Design review of a nanobody against an Aha1-like domain protein

The target was the Activator of Hsp90 ATPase homologue 1/2-like C-terminal domain-containing protein from a Bacteroidota bacterium.

Target sequence: MAHIRLRRTIPADKSTVFDALTIQEYISGWFAPHVIATPVSGTYAAFAFDEDQHFKVLLSEIVRDEKIVWEYTGGNLDWDHSRIVFRLEETGKGKTLLTFSQSELPDTGKVDKWRNSWSNFLDQLKRFVLKELSHA

Starting nanobody, numbered sequentially along the chain: EVQLVESGGGLVQAGGSLRLFCAASGFTISNALMAWLRQAPGKRREWVALILPDDDTFYADSVKDRFTISRDNAKNTVSLQMNSLKPEDTAIYFCARILKGSGLLWGQGTQVTVSS

Co-folded model of the target and the binder:
């Protein structure tokens, strides 16, 4: 089994970063263009990048301003049983450390590709937060 | 040519029901990723419902348990059953297909007006 761990410091408070990770229209601003999600533990979300790249997760744990867990439940990726965790910590006035992890990945030659994709998505998240949410 | 044509919209009283239809031509819907979206005046377009190729369905929180998306492969149509309608459901409703490359094919829309 393989895992991915990434970190980003975002110059915004935890609630702003949390909202970007949980609100349906905000997720579509940095992650998948087509999203159905409700930010409530025990609900399911769907992410569609296009006809060939889509998946669904259980929102198994949501702790306001601290933690969001996506558990892969199906789609066209080989992520069966994979668990994605976003963890938020305050690291200074107006700054948040976002820790990303994805565990239970198949130990294939694809882990570096997925890490690079998540790295790009987290950079898009940071830009989205700073450009679209920090001045509203 | 490839088209989506929505129908079934109209004026309905709050608490009422309405069924929208989306006829697809130029492709078969049986394995397509299909959706309904809506746009109220002065507001952004929002996702309402999604049906995946394996027939799993997902709904916006505001319509969950009131709306049902389904497909009819024999008629090559997608439908949206809307129950317990509220004035805030007033919008133009669009049927859409999610394409490769993240684009959308969508129709002209059908107006739904819910009066109180």
């Amino acid at each position: 089994m393989a895992h991915i761990r990434l970190r980003r410091t975002i110059p915004a408070d935890k609630s702003t970063v949390f909202d970007a990770l949980t609100i349906q229209e905000y997720i579509s601003g940095w992650f998948a263009p087509h999203v159905i999600a409700t930010p409530v533990s025990g609900t399911y979300a769907a992410f569609a990048f296009d006809e060939d790249q889509h998946f669904k997760v259980l929102l198994s744990e949501i702790v306001r301003d601290e933690k969001i867990v996506w558990e892969y439940t199906g789609g066209n990726l080989d992520w069966d049983h994979s668990r994605i965790v976003f963890r938020l910590e305050e690291t200074g006035k107006g700054k948040t450390l976002l820790t990303f992890s994805q565990s239970e990945l198949p130990d294939t030659g694809k882990v570096d590709k997925w890490r690079n994709s998540w790295s790009n998505f987290l950079d898009q998240l940071k830009r989205f937060v700073l450009k679209e949410l920090s001045h509203a | 040519e490839v088209q989506l044509v929505e129908s079934g919209g109209g004026l309905v009283q709050a608490g009422g029901s309405l069924r929208l239809f989306c006829a697809a031509s130029g492709f078969t819907i049986s394995n397509a990723l299909m959706a309904w979206l809506r746009q109220a005046p002065g507001k952004r377009r929002e996702w309402v419902a999604l049906i995946l190729p394996d027939d799993d369905t997902f709904y916006a929180d505001s319509v969950k348990d009131r709306f049902t998306i389904s497909r009819d492969n024999a008629k090559n149509t997608v439908s949206l059953q809307m129950n317990s309608l509220k004035p805030e459901d007033t919008a133009i409703y669009f049927c859409a297909r999610i394409l490769k490359g993240s684009g959308l094919l969508w129709g002209q829309g059908t107006q739904v007006t819910v009066s109180s």

Every structure and every gain, loss or tie described here was computed rather than measured.

Under G101R, predicted affinity for the target went down. Gly101 in the binder's CDR3 had only grazed the target's Asp50. Arginine might seem a natural partner for that acid, but the variant could not be placed on the target reliably, perhaps because the loop could not accommodate so long a side chain. Glycine stayed.

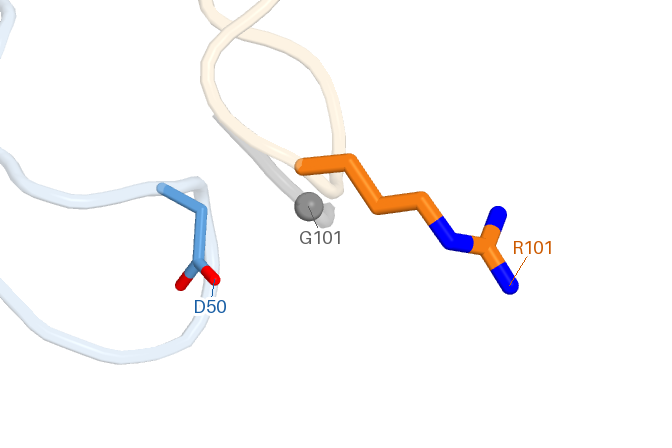
G101R beside the target's Asp50, with the old side chain in gray, the new one in orange and the target in blue. Only one of the repeated predictions is pictured each time, with dashes for its possible hydrogen bonds; the description keeps to bonds found in a majority of the models.

In simulations of the complex, the L52F variant was predicted to bind more favorably than the starting design. Leu52 in CDR2 had just reached the target's Lys56, whereas phenylalanine rested against both Lys56 and His54. The broad ring probably covered the histidine and the lysine's hydrocarbon stem better. This became the best design so far.

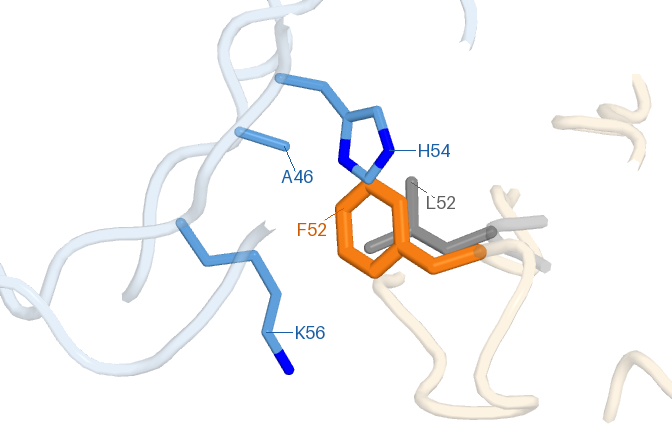
L52F with the target's Ala46, His54 and Lys56.

Engineered into that design, G103R left predicted binding about the same. Gly103 in CDR3 had brushed the target's His34, and arginine found no lasting partner. The binder's Lys100 gained contact with target Glu51, and its Ser102 gained a hydrogen bond to the backbone of target Phe49, without net benefit. The substitution was not kept.

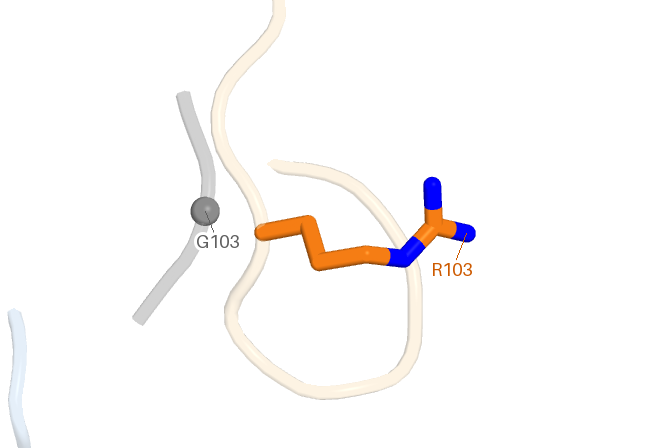
G103R, with no target residue near enough to be drawn.

With L33N and F58S together, computed affinity fell. Leu33 in CDR1 had lain against the target's Glu51 and His54. Asparagine kept a backbone bond to Glu51, touched target Asp52 and hydrogen-bonded to the backbone of Asp50 and Gln53, but gave up the leucine's packing. In CDR2, Phe58 had covered the target's Ile36, Tyr44, Ala45, Ala46 and Lys56, a patch serine hardly reached. The new polar contacts apparently could not repay the lost nonpolar ones, and both substitutions were dropped.

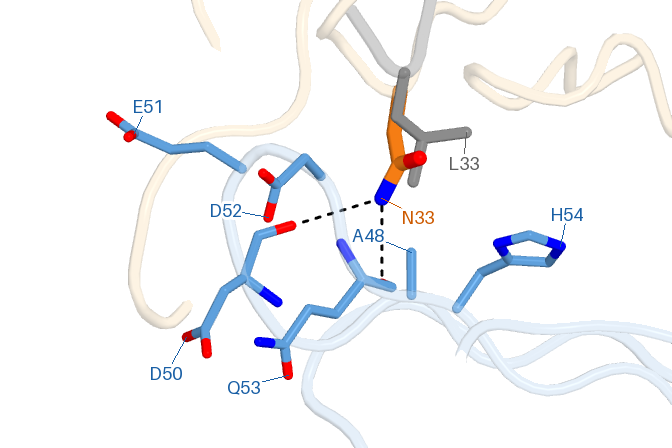
L33N with the target's Ala48 and the stretch from Asp50 to His54.

The variant carrying F58V and K100S was predicted to bind far more favorably than the best design so far. Val58 let go of the target's Tyr44 but held the rest of the patch, and the backbone of binder Thr57 gained a hydrogen bond to target Lys56. In CDR3, Lys100 had been leaning on target Asp50, while serine hydrogen-bonded to Asp52. A compact nonpolar group and a short hydrogen-bond donor may have let the loops seat better, though their contributions could not be separated. Both were carried forward.

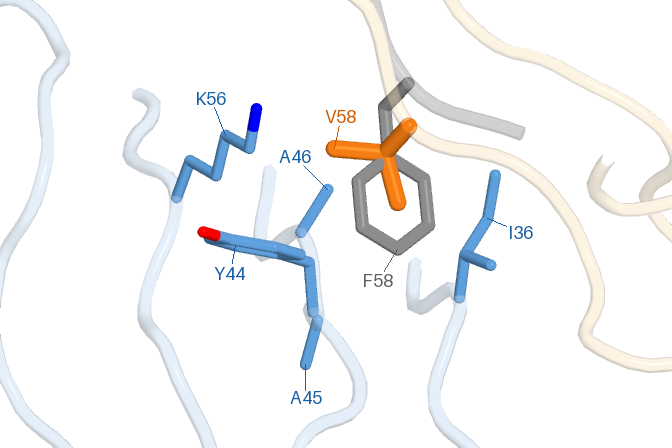
F58V with the target's Ile36, Tyr44, Ala45, Ala46 and Lys56.

Added to this design, G101S and G103R tightened modelled binding. The CDR3 glycines had been marginally in touch with the target's Asp50 and His34, and neither replacement made a stable contact. Between them, however, binder Ser102 gained hydrogen bonds to target His34 and the Phe49 backbone. Replacing flexible glycines may have steadied the loop. G103R alone had been neutral, but in a different background, so neither substitution could claim the gain. Both were kept.

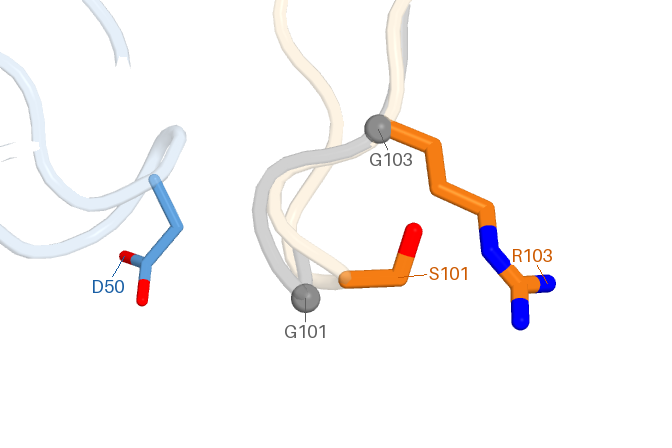
G101S and G103R, with the target's Asp50.

Under L33F and S100K, predicted affinity dropped sharply. Phe33 kept the leucine's contacts with the target's Glu51 and His54 and reached Ala48, but lost the backbone bond to Glu51. Lys100 touched target Asp52 without the serine's hydrogen bond. Elsewhere, binder Leu50 met target Ile36, while Val58 left target Ala45 and Ser102 lost a bond to target His34. The added bulk may have shifted the binder, and the pair was discarded.

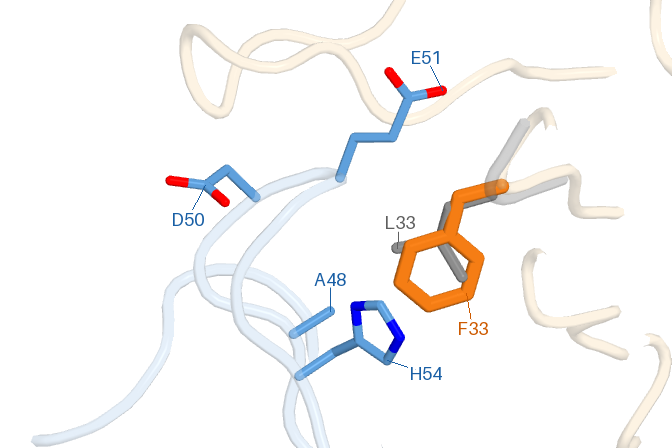
L33F with the target's Ala48, Asp50, Glu51 and His54.

In simulations, the variant with A32S and V58I was predicted to bind about as favorably as the best design so far. Position 32 in CDR1 only skimmed the target's Glu51, as either alanine or serine. Ile58 stayed on the nonpolar patch, exchanging target Lys56 for Tyr44. The binder's Leu33, Ser100 and Ser102 each lost hydrogen bonding, so the contacts did not fully explain the tie. Neither substitution was adopted.

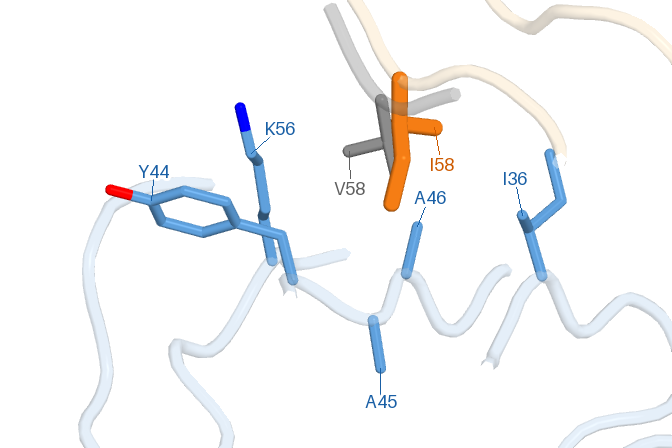
V58I with the target's Ile36, Tyr44, Ala45, Ala46 and Lys56.

Introduced together in CDR3, L99T and S102D loosened predicted binding. Thr99 retained the leucine's main-chain bond with target Glu51. Asp102, however, lost the serine's bonds to target His34 and Phe49, and the bonds from binder Leu33 and Ser100 also disappeared. Aspartate cannot donate a hydrogen bond as a hydroxyl does, and it brought negative charge toward an acidic region. That made it the likelier cause, though it was not tested alone. Both were set aside.

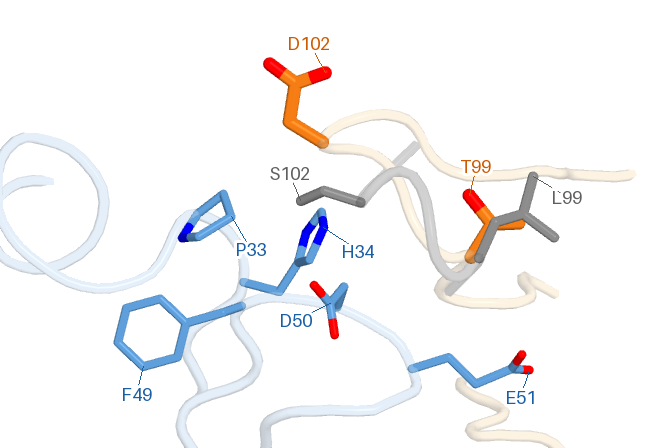
L99T and S102D with the target's Pro33, His34, Phe49, Asp50 and Glu51.

With R97S and L99V, computed affinity went down steeply. Both CDR3 positions had held the target's Glu51, Arg97 through a salt bridge and Leu99 through its backbone. The variant gave no trustworthy bound structure. Losing the charge pair was a plausible reason, although branched valine could also have disturbed the loop. The original residues stayed.

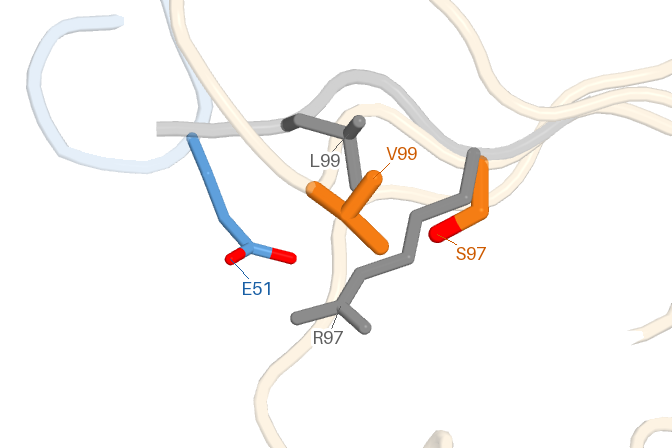
R97S and L99V near the target's Glu51, with the variant laid onto the earlier design's pose.

The variant with D56A and S100F was computed to bind far less favorably. The binder's Asp56 in CDR2 had formed a salt bridge with the target's Lys56, and alanine made no persistent contact. Phe100 lay against target Asp52 but could not replace the serine's hydrogen bond. Each substitution removed a polar partner from a charged target residue, so either could have been costly, and neither was retained.

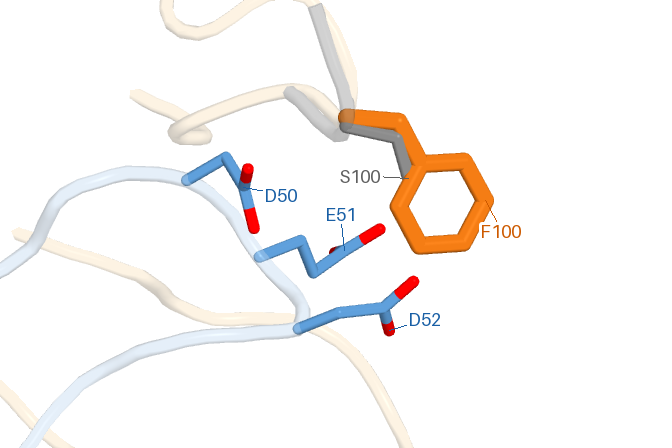
S100F with the target's Asp50, Glu51 and Asp52.

Built into the best design so far, F52H and S100P greatly weakened predicted binding. The binder's Phe52 had by then been nestled against the target's Ala46, His54, Phe55 and Lys56, with Ser100 bonded to target Asp52. No dependable complex emerged for the variant. Histidine is smaller and more polar than phenylalanine, and proline lacks a hydroxyl and constrains the backbone, so either might have been responsible. Both were dropped.

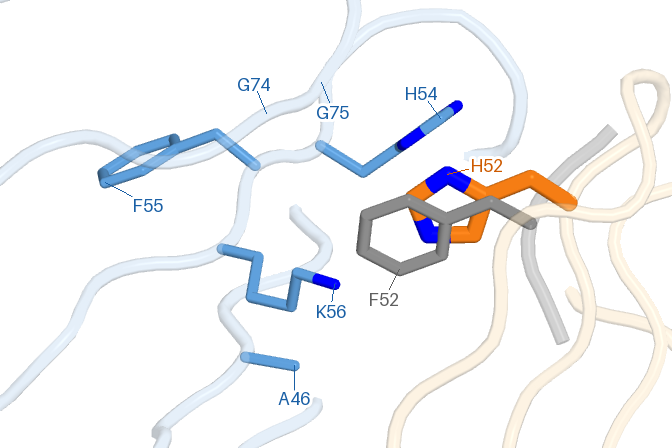
F52H with the target's Ala46, His54, Phe55, Lys56, Gly74 and Gly75.

Under V58S alone, predicted affinity fell a long way. Valine had sat against the target's Ile36, Ala45, Ala46 and Lys56, whereas serine made only glancing contact. Binder Leu50 picked up target Ile36, but Phe52 lost target Ala46 and Phe55, and binder Asp56 lost its packing against target Lys56. This isolated substitution suggested that a nonpolar group at 58 supported neighboring CDR2 contacts as well as its own. Valine stayed.

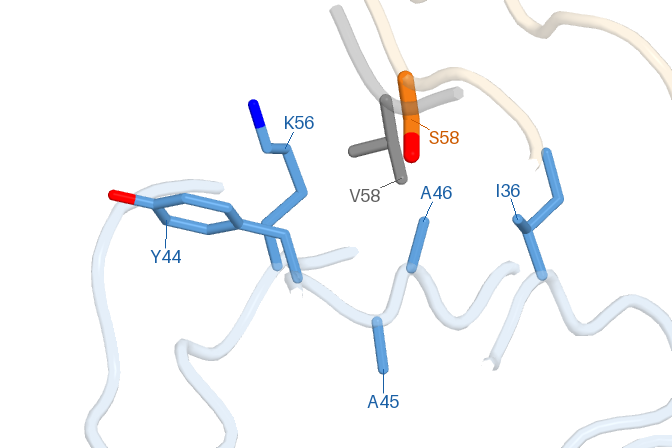
V58S with the target's Ile36, Tyr44, Ala45, Ala46 and Lys56.

In simulations, the variant with D56E and S100H was predicted to bind about as well as the best design so far. Glu56 preserved the salt bridge to target Lys56, though not the aspartate's packing. His100 touched and hydrogen-bonded to both Glu51 and Asp52 of the target, where serine had bonded only to Asp52, and binder Phe52 lost target Ala46. Gains and losses may have cancelled, and the pair was not carried forward.

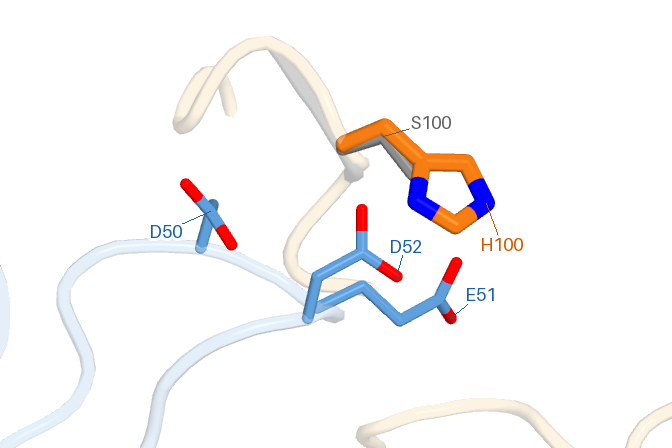
S100H with the target's Asp50, Glu51 and Asp52.

Combining D56E with S100N loosened modelled binding markedly. Glu56 again kept the salt bridge, but Asn100 abandoned target Asp52 for a backbone bond to His34. The binder's Ile98, Leu99 and Ser102 lost interactions with target Asp50, Glu51 and His34, respectively. New contacts from binder Ser101 to target Pro33 and Phe49, and from framework Trp47 to target Val35, did not compensate. Since this variant differed from the previous one only at position 100, asparagine appeared to have pulled CDR3 out of register. Neither substitution was kept.

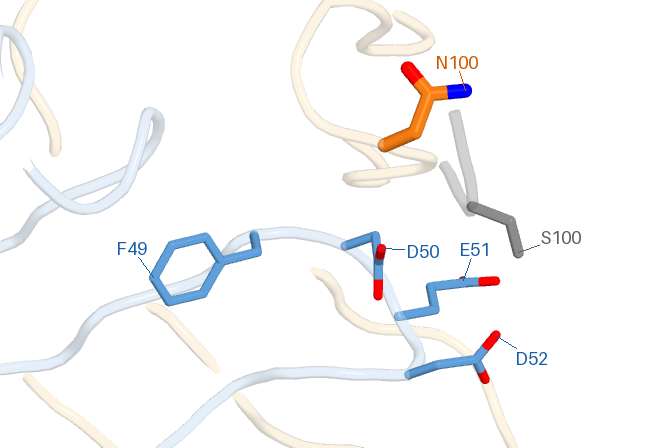
S100N with the target's Phe49, Asp50, Glu51 and Asp52.

The best design overall carried L52F, F58V, K100S, G101S and G103R. It was predicted to bind far better than the start, with a confidently modelled interface.

Final sequence: EVQLVESGGGLVQAGGSLRLFCAASGFTISNALMAWLRQAPGKRREWVALIFPDDDTVYADSVKDRFTISRDNAKNTVSLQMNSLKPEDTAIYFCARILSSSRLLWGQGTQVTVSS

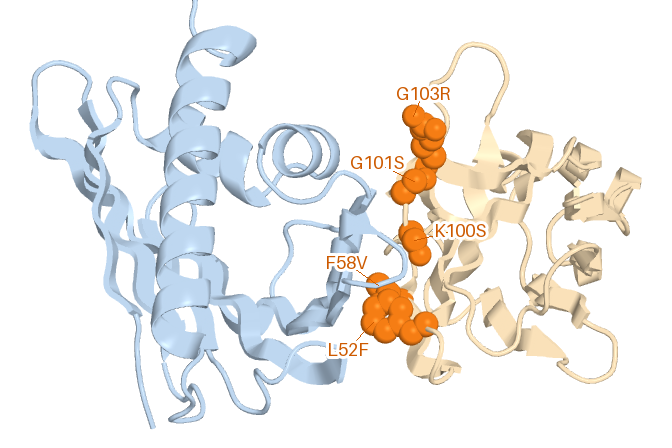
The final complex, with the target in pale blue, the binder in pale orange and the side chains that differ from the start as orange spheres.

The predictions favored nonpolar cover for the target's strands. That meant phenylalanine at binder position 52 against target His54 and Lys56, and valine, or possibly isoleucine, at 58 over target Ile36, Ala45 and Ala46. Variants keeping an acid at binder position 56 retained the salt bridge to target Lys56. Binder Trp47, Pro53, Asp61, Ile98 and Leu104 also made contact but were never varied.

Around the target's acidic loop, the predictions favored well-placed polar contacts: the binder's Leu33, Arg97 and Leu99 backbone on Glu51, and serine, or possibly histidine, at 100 bonding to Asp52. Binder Ser102 suited target His34 and the Phe49 backbone, helped, it seemed, by Ser101 and Arg103. The predictions argued most directly against serine at 58, arginine at 101 and asparagine at 100. On the weaker evidence of paired substitutions, they also discouraged replacing Leu33, removing the charge at 56 or 97, and placing histidine at 52, aspartate at 102, or lysine, phenylalanine or proline at 100.